# An antibody Fv against a Streptomyces SseB domain protein

The target was a Streptomyces protein containing an SseB N-terminal domain, and the sequence used may represent only one domain of it.

Target sequence: MSGGTAADGRVDHVRDEAAAMVGEFRRRLVLVPLHDGGLMSAELGGLRWIYAFTSQEALAAFARGRGVGGDWEFRTLYGARLLDEVIPSLDFWCGVALDVGSEGGELLPPVRGIVPERAAVEAAMGEPATGSAAVVPGEGAEA

The binder was an antibody Fv, numbered sequentially along each of its chains, VH and VL.

Starting sequences: VH: QVQLVQSGAEVKKPGASVKVSCKASGYTFTRGHIHWVRQAPGQGLEWMGYIIPILDIAKYNEKFKGKATMTSDTSASTAYMELSSLRSDDTAVYYCARGVKLPGTRFYWGQGTTVTVSS VL: DIVMTQSPSTLSASVGDRVTITCKASQSISNKLAWYQQKPGKAPKLLISDASSLQSGVPSRFSGSGSGTEFTLTISSLQPDDFATYFCQQYHSPEWTFGQGTKLEIK

The site centred on a helical stretch of the target, including R81, E85 and V86, and the following loop of L90, D91, F92 and W93. It was flanked by the loop from L34 to L39 and by R118 and A124, so that hydrophobic patches lay among charged groups.

All structures and outcomes described here were computational predictions, untested by experiment. Each candidate was made from, and compared with, the baseline, meaning the best design up to that point.

## VH K101M/Y108N

The first candidate changed two residues in CDR-H3. VH K101 had hydrogen-bonded to the backbone of target L90 and F92 and rested against D91 and W93, while VH Y108 had no persistent contact.

The pair appeared highly detrimental to predicted binding, and the Fv could no longer be placed reliably. Methionine lacks the ammonium group with which lysine donates hydrogen bonds, a plausible cause, although the two changes were not separated.

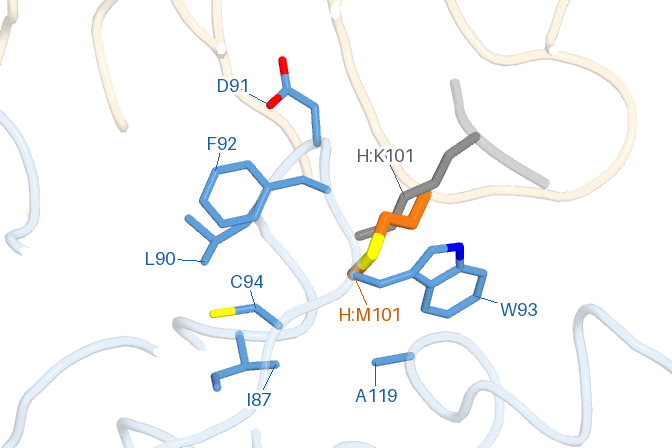
VH K101M is shown near target L90, D91, F92 and W93, with the old side chain gray, the new one orange and the target's residues blue. Dashes in these pictures mark polar contacts in a single prediction; the text counts only contacts that most of the models share.

## VH R106L

VH R106, also in CDR-H3, had only grazed target G140. Leucine, when placed here in the baseline, shifted predicted binding very unfavorably and left the arrangement of the complex uncertain. So slight a contact did not explain so large a loss.

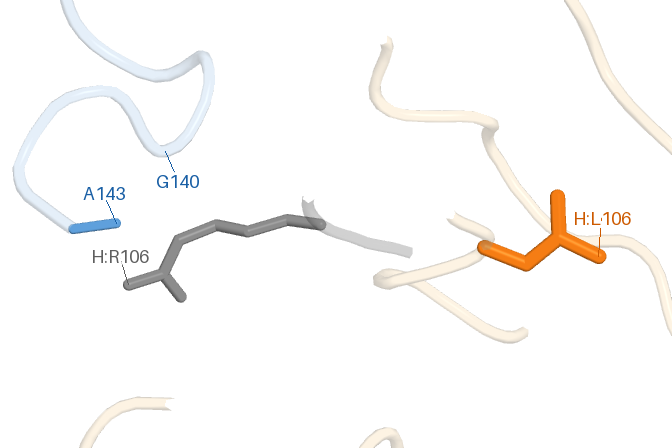
The VH R106L variant is laid onto the earlier design's pose, beside target G140 and A143.

## VH I54L

In CDR-H2, VH I54 lay against target E85 and V86, its backbone hydrogen-bonded to R81. The leucine candidate was predicted to be essentially no different from the baseline, and was not kept.

Leucine touched target E85, V86 and S89 without the bond to R81, while VL H92 and P94 gained packing against target E43 and R48, respectively. These gains and losses may have balanced.

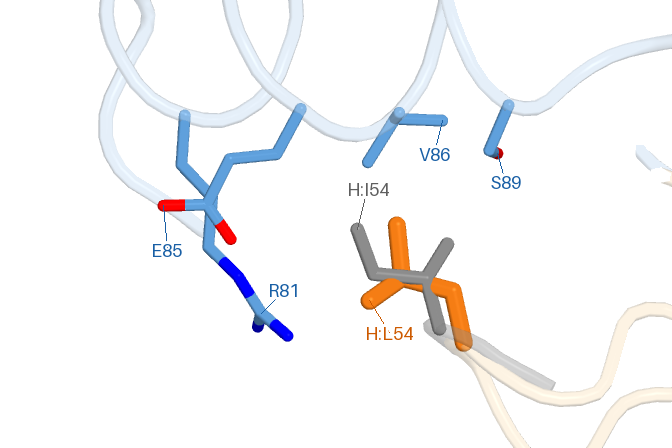
VH I54L is shown with target R81, E85, V86 and S89.

## VH I54W

The same isoleucine, beside target E85 and V86, was next exchanged for tryptophan. With this change introduced, predicted affinity fell, and no dependable binding geometry emerged. The indole ring was probably too bulky for a position that had accepted leucine.

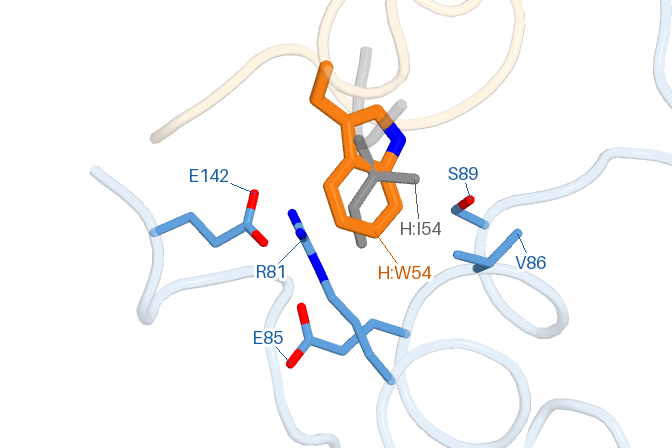
VH I54W is shown with target R81, E85, V86, S89 and E142.

## VH G32H

VH G32, in CDR-H1, had shared a backbone-to-backbone hydrogen bond with target S89. In the modelled complex, histidine here was an affinity-enhancing change, and the candidate became the baseline.

The histidine only brushed S89, and the Fv shifted. VH H33 lost its backbone bond to target D91, VH L55 its packing against L39, and VH K101 its bond to the F92 backbone. These contacts did not account for the gain, though replacing a flexible glycine may have steadied the loop.

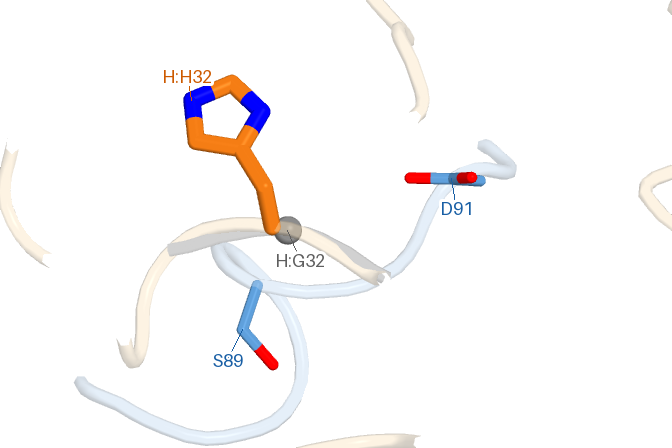
VH G32H is shown with target S89 and D91.

## VH K101W

In the new baseline, VH K101 hydrogen-bonded to the backbone of target I87 and L90 and lay along L90 to W93. Tryptophan in its place appeared strongly detrimental to predicted binding, with no credible placement of the Fv.

Both candidates lacking this lysine had thus fared badly, suggesting that the target's backbone carbonyls suited a slender, positively charged donor.

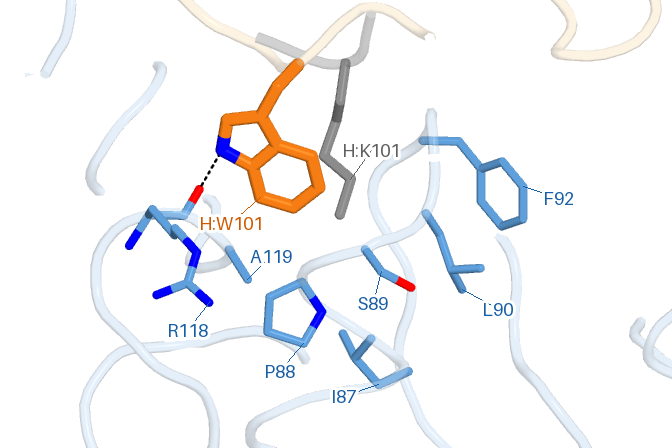
VH K101W is shown with target I87, P88, L90 and F92.

## VH I57R

VH I57, in CDR-H2, had nestled against target L34 and L39. Placing arginine here shifted computed binding sharply for the worse, and the complex lacked a well-defined geometry. A long, charged side chain was presumably a poor partner for the leucines, since burying it would cost hydration.

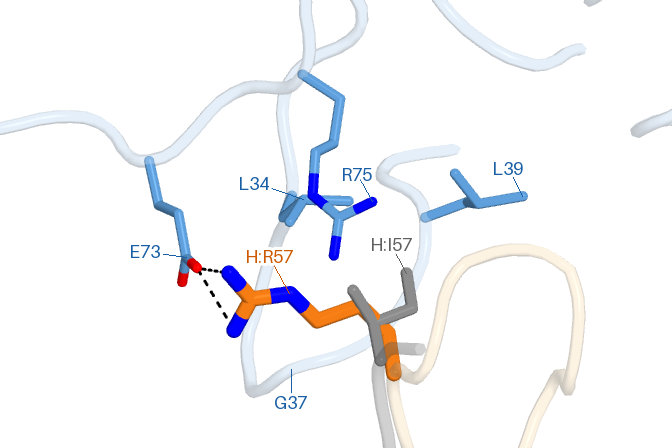
VH I57R is shown with target L34, L39, E73 and R75.

## VH V100D

VH V100, in CDR-H3, had made only glancing contact with target D91. The aspartate candidate was a predicted improvement on the baseline, and the change was carried forward with G32H.

As the Fv repositioned, the backbone of VH D100 hydrogen-bonded to target D91. VH K101 gained a bond to the target P88 backbone and VH K65 packed against D36, while VH R31 lost its packing against R118. Because aspartates ordinarily repel each other, the benefit probably arose from how the loop sat.

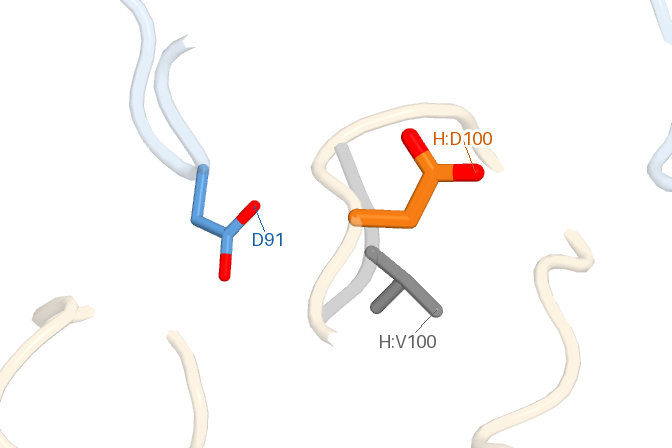
VH V100D is shown beside target D91, with the old binder laid onto the new pose.

## VH R106W

VH R106 by now had no lasting contact with the target. With tryptophan introduced here, modelled affinity fell.

The ring just reached target D91, and the Fv moved. VH K101 gained contacts, but VH H33 lost its bond to the target D91 backbone and its packing against F92, and VH A58 lost a backbone bond with G38. Together with the leucine result, this suggested an indirect role for the arginine, perhaps through charge or loop shape.

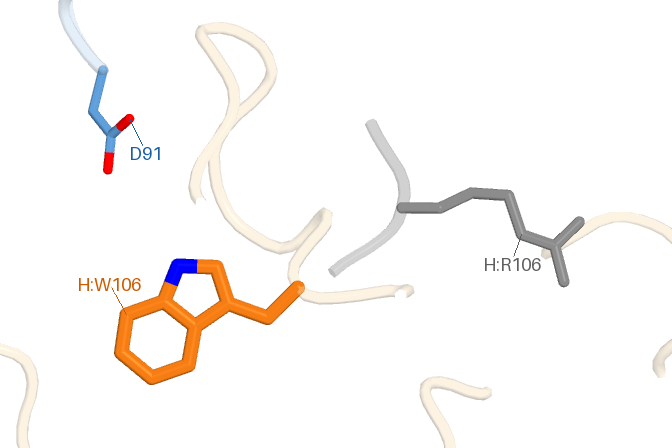
VH R106W is shown near target D91, with the old binder superposed on the new pose.

## VH I52L/L102M

VH I52 had touched target L39 and L90, and VH L102 had leaned on W93. For the modelled complex, the double change was affinity-enhancing, and both substitutions joined the baseline.

VH L52 retained the contact with L90, and M102 that with W93. The Fv shifted, bringing VH I57 against target R75, while VH H33 lost a bond to D91 and its packing against F92, and VH A58 its bond with G38. A better fit of hydrophobic shapes was a possible reason, but neither change could be credited alone.

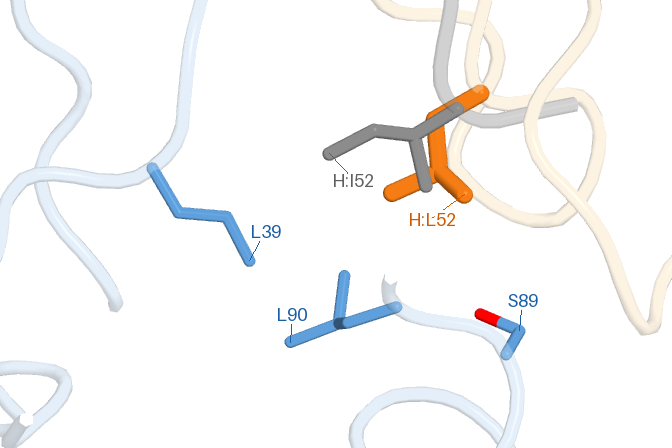
VH I52L is shown with target L39, S89 and L90.

## VH L55V

VH L55, in CDR-H2, had rested on target V86. Shortening it to valine appeared severely detrimental to predicted binding.

Valine only skimmed target R75, R81 and V86, and in the shifted complex VH K101 lost its bond to the I87 backbone. Leucine's extra reach was probably needed to seat the loop against the helix.

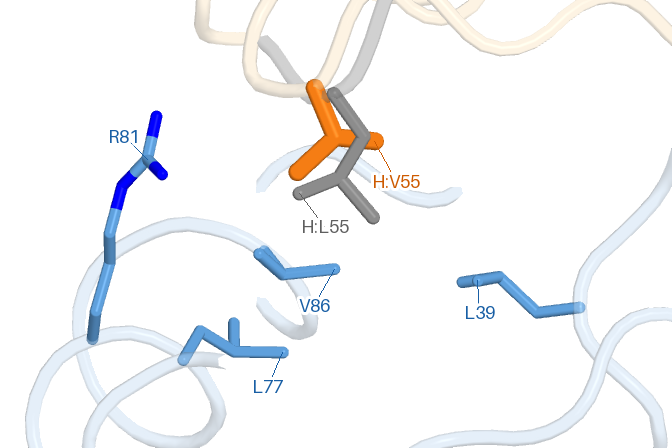
VH L55V is shown with target L39, L77, R81 and V86.

## VH I54V/VL S30N

VH I54 still contacted target R81, E85 and V86, whereas VL S30, in CDR-L1, had no regular partner. Valine and asparagine, placed at these respective positions, left predicted binding about where it was, and the baseline stood.

Valine preserved the isoleucine's contacts and VL N30 remained unengaged, which probably explained the tolerance, although VH I57 lost touch with target R75.

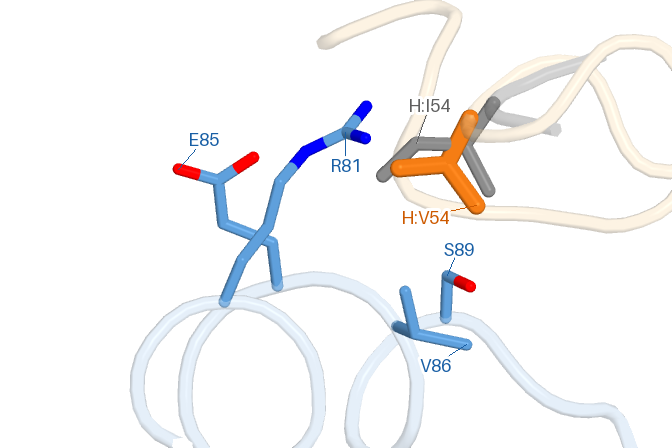
VH I54V is shown with target R81, E85, V86 and S89.

## VH I54Q/I57L

This candidate altered both VH I54, beside target E85 and V86, and VH I57, against L34, L39 and R75. It was a predicted regression from the baseline.

Glutamine kept the earlier contacts and added target S89, while leucine no longer met R75. VH H33 traded its bond to the target D91 backbone for one to the side chain, and VH K59 left G38. Either polarity at 54 or altered branching at 57 could have been responsible.

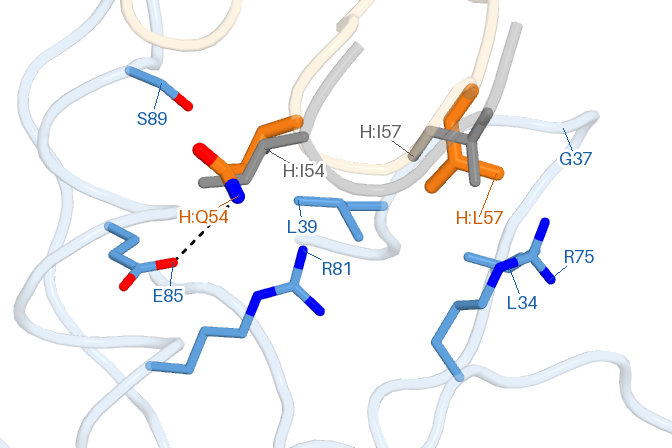
VH I54Q/I57L is shown with target L34, L39, R75, R81, E85 and S89.

## VH I54V

Valine next replaced VH I54, the neighbor of target E85 and V86, as a single change. Predicted affinity held roughly steady, and isoleucine was retained.

The packing and the backbone bond to target R81 persisted, suggesting that isoleucine's additional carbon contributed little.

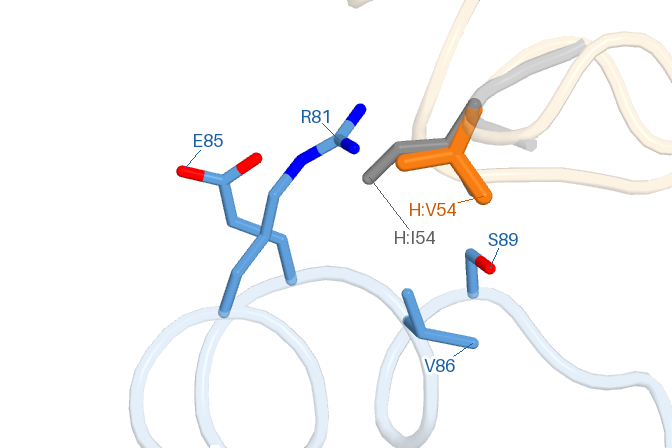
VH I54V is shown with target R81, E85, V86 and S89, the old binder laid onto the new pose.

## VH I57L/G99D

VH I57 had lain against target L34, L39 and R75, while VH G99, in CDR-H3, scarcely met D91. In the modelled complex, the pair was a strongly affinity-reducing change, leaving no trustworthy binding geometry.

Aspartate at 99 may have crowded the loop or repelled target D91. However, I57L occurred in both unfavorable pairs involving position 57 and was never tried alone, so it may have contributed.

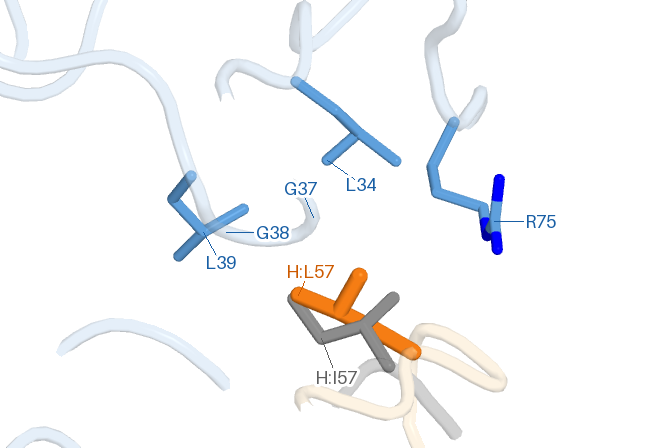
VH I57L is shown with target L34, G37, G38, L39 and R75.

## The resulting design

The best design carried VH G32H/I52L/V100D/L102M, with VL unchanged. Its interface was modelled with confidence, and its predicted binding was far better than that of the starting Fv.

Final sequences: VH: QVQLVQSGAEVKKPGASVKVSCKASGYTFTRHHIHWVRQAPGQGLEWMGYILPILDIAKYNEKFKGKATMTSDTSASTAYMELSSLRSDDTAVYYCARGDKMPGTRFYWGQGTTVTVSS VL: DIVMTQSPSTLSASVGDRVTITCKASQSISNKLAWYQQKPGKAPKLLISDASSLQSGVPSRFSGSGSGTEFTLTISSLQPDDFATYFCQQYHSPEWTFGQGTKLEIK

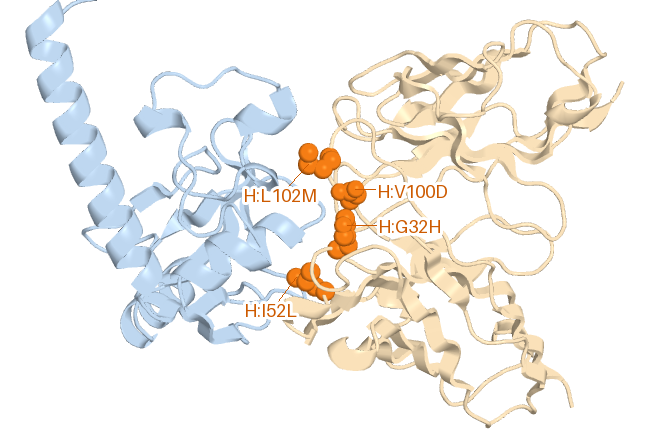
The whole final complex is shown with the target pale blue, the binder pale orange and the side chains that differ from the start as orange spheres.

## What the predictions favored

The modelled interface rested mainly on VH. At its centre, the predictions favored lysine at VH 101, hydrogen-bonded to the backbone of target I87, P88 and L90. Target D91 was held by VH H33, H35 and the backbone of D100, while VH M102 met W93 and VL P94 met F92. VH K65 formed a salt bridge with target D36.

In CDR-H2, they favored aliphatic side chains: leucine at VH 52 against target L90, leucine at VH 55 against V86, and isoleucine at VH 57 against L34, L39 and R75. VH 54 accepted isoleucine, leucine or valine. Histidine at VH 32 and aspartate at VH 100 each helped, possibly through loop positioning, whereas VH L52 and M102 were supported only as a pair.

The predictions argued against tryptophan at VH 54 or 101, shortening VH L55 to valine, arginine at VH 57, and hydrophobic replacements for VH R106, despite its scant contact with the target. VH K101M, Y108N, I54Q, I57L and G99D also warranted caution, though each was seen only in an unfavorable pair.